# A nanobody against an ArnR1-like winged helix-turn-helix protein

The target, an ArnR1-like winged helix-turn-helix domain-containing protein from Methanobrevibacter, is represented by this sequence: MKAVSYIKRSNNRYVLVMNMNGKFKMPSEIASEMDLRINQISAVLSDLKKEDIVTCINEEEKVGRLYKLTDKGLEAYKVIKTNEEIQ

The starting binder is a 118-residue nanobody: QVQLQESGGGLVQAGGSLRLSCAGSGRTGPMEIVAWFRQAPGKEREFVSSIHLIRGIPVYRDSVKGRFTIARDNAANAVYLQMNSLKPEDTAVYYCAADFADLPGTYWGQGTQVTVSS

This is the structural model for those sequences.
Amino acid sequence: MKAVSYIKRSNNRYVLVMNMNGKFKMPSEIASEMDLRINQISAVLSDLKKEDIVTCINEEEKVGRLYKLTDKGLEAYKVIKTNEEIQ
Amino acid sequence: QVQLQESGGGLVQAGGSLRLSCAGSGRTGPMEIVAWFRQAPGKEREFVSSIHLIRGIPVYRDSVKGRFTIARDNAANAVYLQMNSLKPEDTAVYYCAADFADLPGTYWGQGTQVTVSS
């Protein structure tokens, strides 16, 4: 499944990816930005991680985990952003 | 235009100390998150430490806890990594990465070599 399509088919996946804006994010920051509960964000991050769209840069840590877009995720983000600017 | 610059690397004997610095040039808004990574020859790049400058929360890889300290440099838009009780296994190229509050994306430095001799 192409990453662009996978991201765009879920509002929560789309908003999460676009809010990351190529930055590092903690799940608590994402939850606050999207006004969702932390368990909802964890589920969205898990789905995106399974598709190699996001990764956790410090997985061994129990507190203070940081997520970022993978190269695949960043490429998809740029395609989505470019297409929206044209429109 | 924003560039990150690491400094403070070098050659040190085991048990010694080094202080790395990560500074932004091109003067933009304050850094928001800064992270240090390292890559030894033949190994994948690994996380070392991070700090969320707004929340003031440092995080450390288990193998460096108690030896390394990450903190904001009060003088400028910079973060340092104080590395004490260095071991040969700490030998690597150290990279900083930072997010800036007013910019999208993450910026990376070129890396600075740390070599710990036994």

Numbering runs sequentially along each chain, without an antibody scheme. The site consists mainly of target loops: Asn21 to Phe24, Met26, and residues between Ile57 and Leu66. The nanobody's CDR1 and CDR3 meet the first stretch, while its framework and CDR2 reach the last. All structures here are computed rather than measured, so every effect on binding is a prediction. Each trial alters the working design, the best binder so far, and is compared with it.

## CDR1 and CDR3 around target Lys23 and Phe24

The first trial is Glu32→Trp/Asp99→Tyr. Binder Glu32 forms a salt bridge with target Lys23 but lies near the like-charged Glu29; binder Asp99 rests against Lys23 and hydrogen-bonds to the Phe24 backbone. With these replacements, the predicted interaction is undermined, and they are discarded. No reliable binding arrangement emerges. Exchanging two acids beside a lysine for bulky rings may cost both charge pairing and fit.

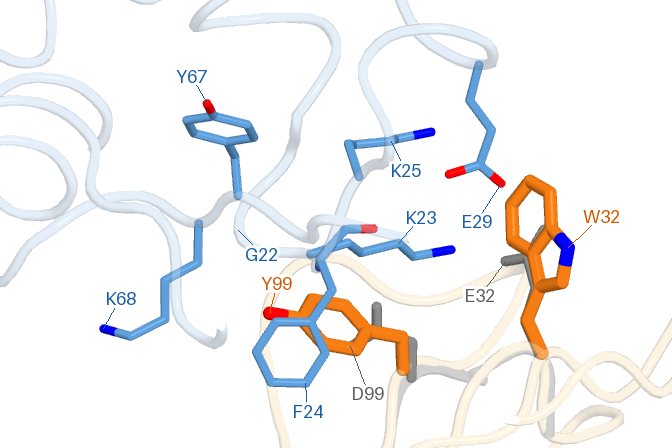
Glu32→Trp/Asp99→Tyr overlaid on the earlier pose near target Lys23, Phe24 and Glu29, with old side chains gray, new ones orange and target residues blue. Dashes in these pictures mark polar contacts in a single prediction; the text follows the consensus of the predictions, so the two can differ.

Ile33→Arg changes a CDR1 residue lying against target Phe24 and Leu66. The computed verdict is stabilizing, and this becomes the working design. Arginine keeps both contacts and adds a salt bridge to target Glu29 and a hydrogen bond to the Phe24 backbone, although binder His52 loses its hold on Met26 and Glu29. Arginine's long stem probably serves the nonpolar surface while its charged tip reaches the acid.

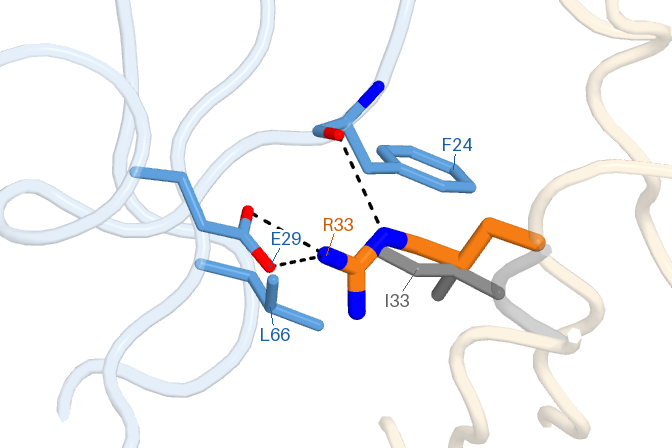
Ile33→Arg with target Phe24, Glu29 and Leu66.

In Pro104→Ile/Gly105→Ser, the CDR3 proline only grazes target Asn21 and Lys23, while the glycine makes a backbone-to-backbone hydrogen bond with Asn21. This variant is dropped, as it is predicted to bind worse. The Asn21 bond disappears, and both new residues merely brush the target. Either replacement could have reshaped the turn.

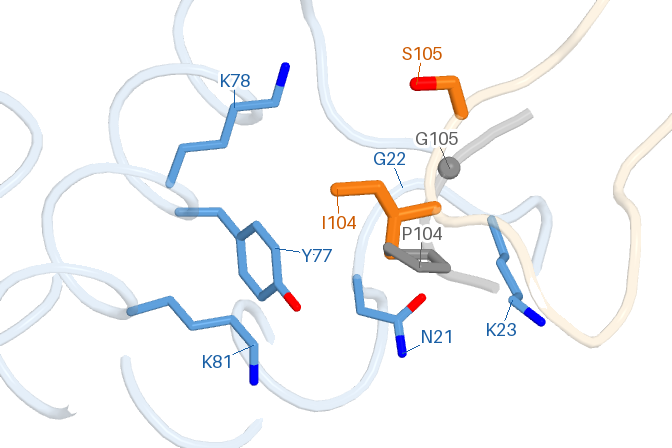
Pro104→Ile/Gly105→Ser near target Asn21, Gly22, Lys23 and Tyr77.

Gly105→Arg alters the same Asn21-bonded glycine on its own. The model suggests that this binder may well hold the target less avidly, and it is set aside. The Asn21 bond is again lost, as is a hydrogen bond from binder Thr106 to the target Gly22 backbone. Since serine and arginine both accompany this loss, the turn may need glycine's small size or backbone freedom.

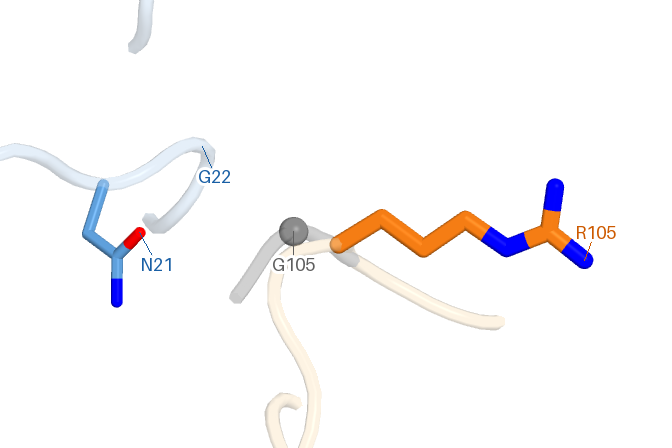
Gly105→Arg beside target Asn21 and Gly22.

Glu32→His/Arg55→Ser replaces the salt-bridge partner of target Lys23 and a CDR2 arginine that now only skims target Glu29. The modelled interaction is weakened, so the pair is not kept. Neither new residue makes a lasting contact, and binder Asp99 loses its bond to the Phe24 backbone. The missing salt bridge is a plausible cause, though untested alone.

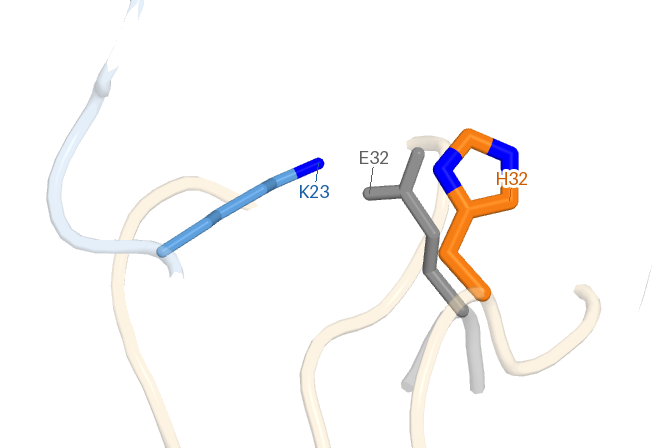
Glu32→His beside target Lys23.

Asp99→Pro/Leu103→Tyr changes the aspartate bonded to the target Phe24 backbone and a leucine in faint contact with Lys23. The predicted effect is destabilizing, and the working design stands. Proline lies against Lys23 and Phe24 without the hydrogen bond, and tyrosine just reaches Asn21. Backbone bonds from binder Phe100 to Lys23 and Gly105 to Asn21 also vanish, suggesting a wider disturbance of CDR3.

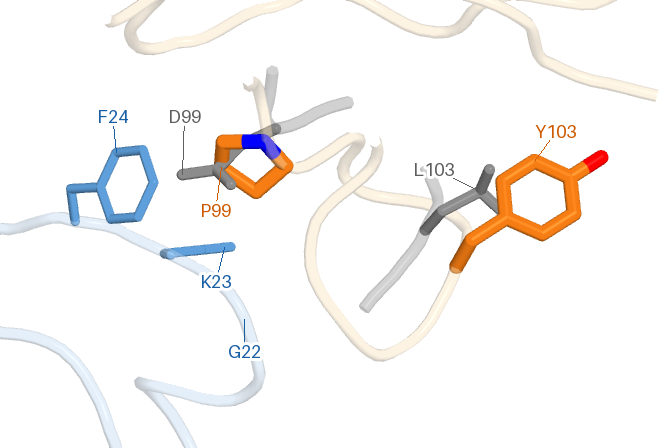
Asp99→Pro/Leu103→Tyr near target Gly22, Lys23 and Phe24.

## CDR3 along the target's Gly22 loop

Thr106→Ile replaces a residue that hydrogen-bonds to the target Gly22 backbone and touches Phe24. This variant is a keeper, predicted to bind better. Isoleucine bonds to Gly22 through its own backbone and packs against target Lys23, Phe24 and Lys68. Branched like threonine but larger and nonpolar, it probably covers the aromatic ring and the hydrocarbon stems of the lysines more fully.

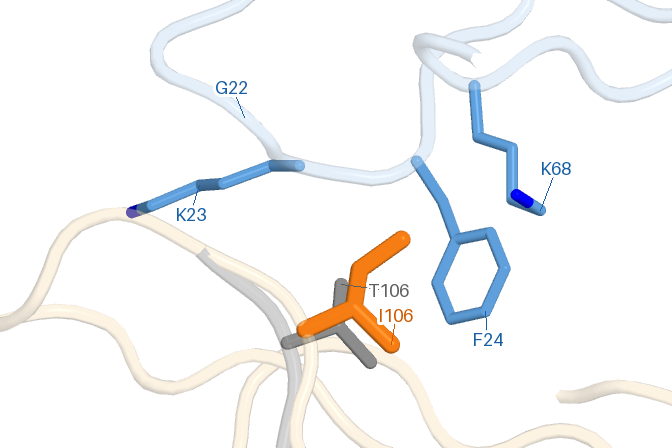
Thr106→Ile among target Gly22, Lys23, Phe24 and Lys68.

Met31→Leu/Asp99→Asn combines a CDR1 position with no persistent target contact and the aspartate that meets target Lys23 and the Phe24 backbone. By prediction, the binder may well attach more avidly, and both replacements are carried forward. Leu31 also stays clear of the target, whereas Asn99 preserves the aspartate's contacts and adds packing against Phe24. A negative charge thus seems unnecessary at 99, although the gain cannot be assigned to either replacement alone.

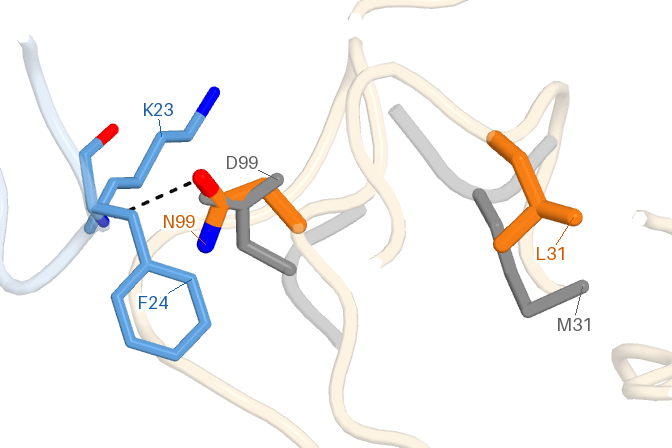
Met31→Leu/Asp99→Asn, shown with target Lys23 and Phe24.

Asn99→Ile changes that asparagine, with its packing and its bond to the target Phe24 backbone. Owing to this replacement, the predicted interaction is severely undermined, and asparagine stays. Isoleucine still touches Lys23 and Phe24, but its side chain cannot hydrogen-bond; binder Leu103 also loses a backbone bond to Lys23, and Ile106 parts from Lys68. Packing alone appears insufficient here, perhaps because it leaves a target backbone group without a partner.

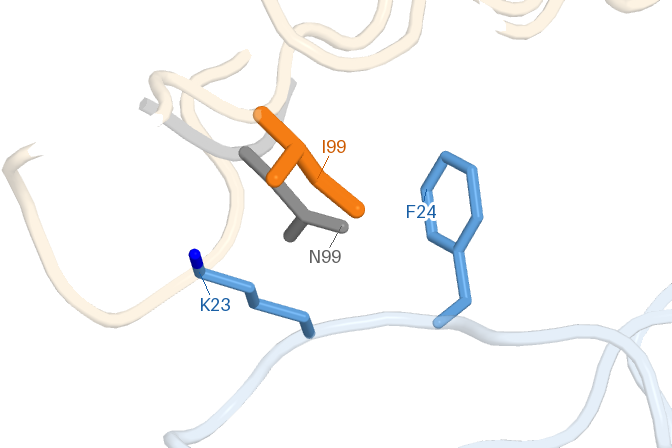
Asn99→Ile beside target Lys23 and Phe24.

Ile106→Asn puts an amide where isoleucine lies against target Lys23, Phe24 and Lys68. The computed verdict is strongly destabilizing, and the variant is rejected. Asparagine hydrogen-bonds to the backbone at Gly22 and Phe24, yet the Lys68 contact goes, as does packing between binder Asn99 and Phe24. Polar bonds apparently cannot make up for nonpolar coverage at this position.

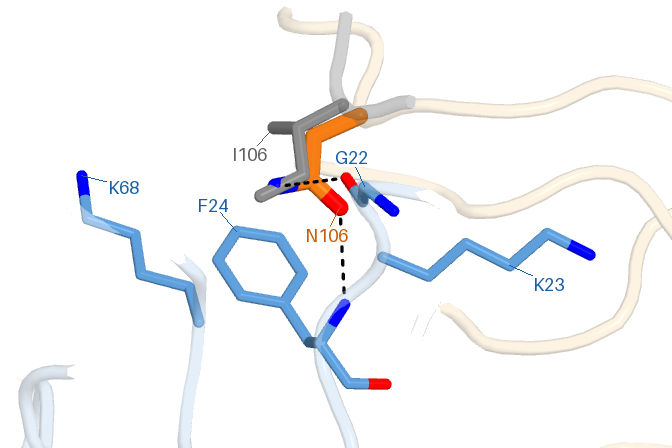
Ile106→Asn among target Gly22, Lys23, Phe24 and Lys68.

## The Phe24 and Glu29 surface and its surroundings

In Arg33→His/Arg55→Phe, the first arginine rests on target Phe24 and Leu66 and pairs with Glu29, which the second barely reaches. Predicted to bind worse, the variant is dropped. His33 touches Phe24 and Met26 but has neither the salt bridge nor the Leu66 contact, and Phe55 finds no stable partner. Removing both positive charges near Glu29 may explain the decline.

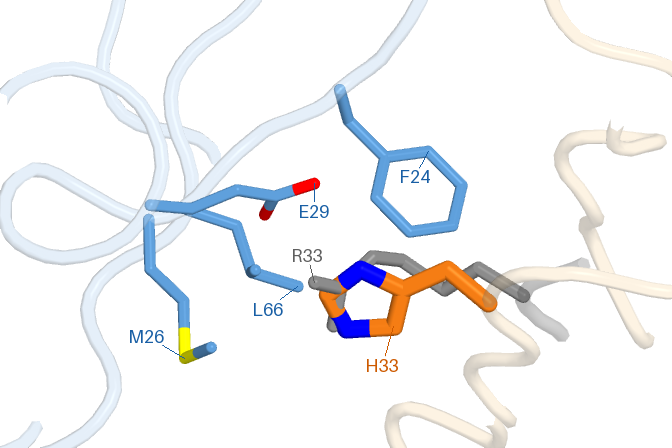
Arg33→His with target Phe24, Met26, Glu29 and Leu66.

Pro58→Thr/Leu103→Ile alters a CDR2 proline with no regular target contact and a leucine whose backbone now bonds to target Lys23. The model indicates that the binder may well grip more avidly, and this becomes the working design. Thr58 remains off the interface and Ile103 only grazes Lys23, while binder Pro104 settles against Asn21 and Asn99 loses its Phe24 packing. These contacts do not readily explain the gain.

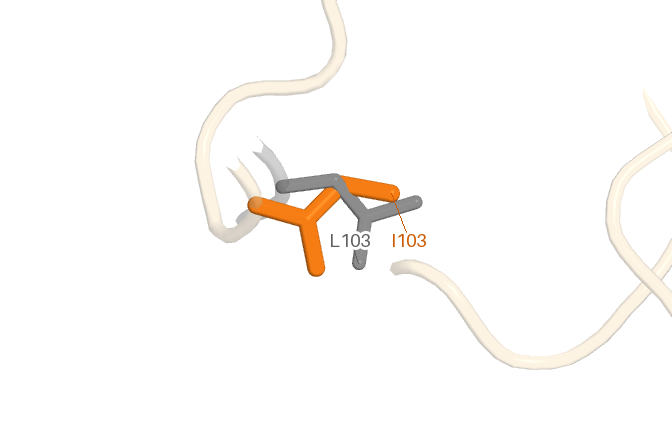
Leu103→Ile, with no target residue near enough to be drawn.

Arg33→Gly removes the side chain spanning target Phe24, Leu66 and Glu29. The modelled interaction suffers greatly, and arginine is retained. Glycine scarcely touches Phe24, and binder Phe37 and Ala97 also lose contact with that residue, although Ala35 gains it. The loss of both packing and charge pairing is the likely cause.

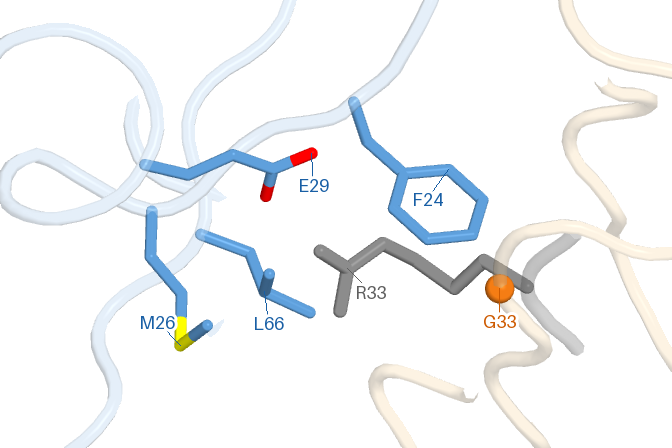
Arg33→Gly with target Phe24, Met26, Glu29 and Leu66.

Ala35→Gly/Asn99→Ser shortens an alanine at the edge of target Phe24 and the asparagine that touches Lys23 and bonds to the Phe24 backbone. The pair is predicted to be strongly destabilizing and is discarded. Gly35 makes no consistent contact, and Ser99 keeps only the Lys23 packing; binder Ile106 again parts from Lys68. Serine may be too short to reach the backbone, though the glycine could share the blame.

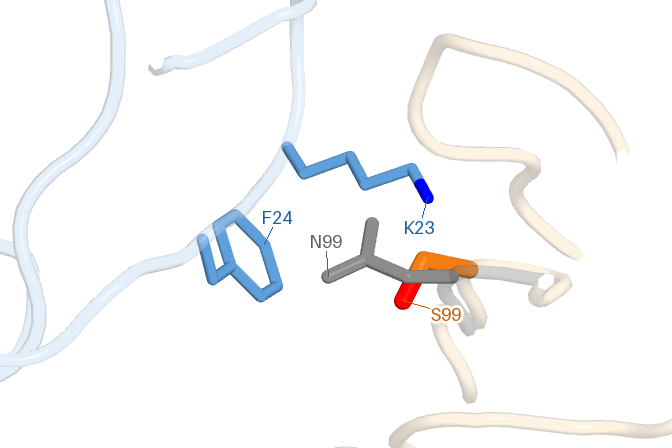
Asn99→Ser beside target Lys23 and Phe24.

Asn99→Lys/Phe100→Leu replaces the same backbone-bonded asparagine and its neighbor, whose own backbone bonds to target Lys23. This variant is dropped, with far worse predicted binding. The complex has no dependable modelled arrangement, so new contacts cannot be read. A long, positive side chain beside Lys23 could be repelled, but the effect of losing the phenylalanine ring is not separable.

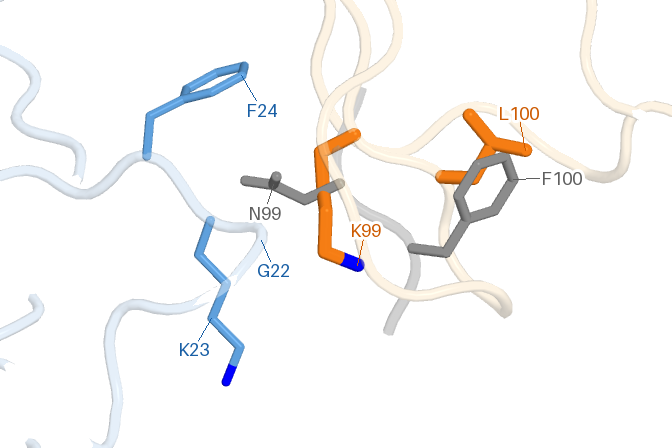
Asn99→Lys/Phe100→Leu near target Gly22, Lys23 and Phe24.

Ile106→Gly strips away the side chain covering target Lys23, Phe24 and Lys68. The binder is expected to hold much less avidly, so isoleucine stays. Only a backbone bond to Gly22 remains at this position. Binder Trp108 now meets Phe24, but Phe37 loses it and Pro104 leaves Asn21. Together with the threonine and asparagine results, this points to a need for nonpolar bulk.

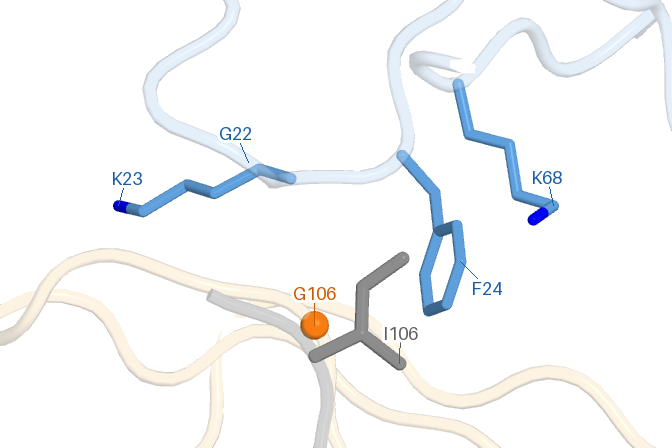
Ile106→Gly among target Gly22, Lys23, Phe24 and Lys68.

Arg33→Tyr substitutes an aromatic ring for the arginine that contacts target Phe24 and Leu66 and pairs with Glu29. With this replacement, the predicted interaction is sharply weakened, and it is not adopted. Tyrosine packs against Phe24, Met26 and Leu66, and binder His52 regains its hydrogen bond to Glu29, but the salt bridge is gone. Isoleucine, histidine, glycine and tyrosine all lack that bridge, which suggests that packing accounts for only part of arginine's advantage.

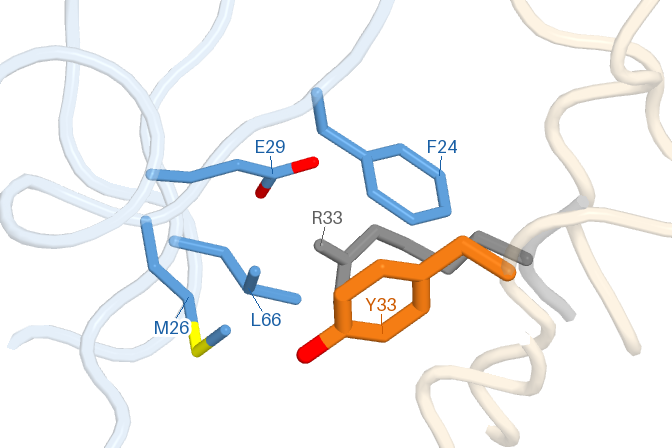
Arg33→Tyr with target Phe24, Met26, Glu29 and Leu66.

## The interface as a whole

The best design carries Met31→Leu/Ile33→Arg/Pro58→Thr/Asp99→Asn/Leu103→Ile/Thr106→Ile. It is predicted to bind far better than the start, and its interface is modelled with confidence.

Its sequence is: QVQLQESGGGLVQAGGSLRLSCAGSGRTGPLERVAWFRQAPGKEREFVSSIHLIRGITVYRDSVKGRFTIARDNAANAVYLQMNSLKPEDTAVYYCAANFADIPGIYWGQGTQVTVSS

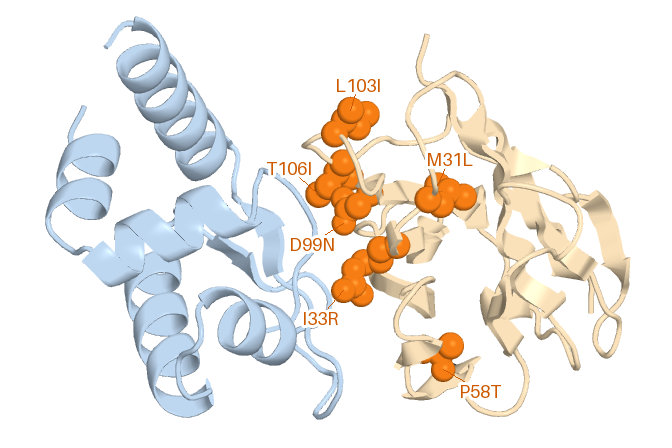
The whole final complex, with the target pale blue, the binder pale orange and side chains that differ from the start as orange spheres.

The predictions favor a binder that surrounds target Phe24 and satisfies the nearby backbone groups and charges, chiefly through positions 33, 99 and 106. Position 33 is best served by arginine, which combines packing on Phe24 and Leu66 with a salt bridge to Glu29. Position 99 suits a compact polar side chain able to reach the Phe24 backbone, as asparagine and aspartate do. Position 106 calls for nonpolar bulk, such as isoleucine, against Lys23, Phe24 and Lys68.

Around these, the models support keeping Gly105 for its backbone bond to target Asn21 and, less certainly, Glu32 opposite Lys23. Framework contacts from binder Phe37 to target Phe24 and Ile57, and from binder Arg61 to target Glu60, are present in the best design but were not varied. The predictions argue against glycine or a ring at 33, a side chain at 105, a polar or absent side chain at 106, and any residue at 99 that gives up the hydrogen bond to the target backbone.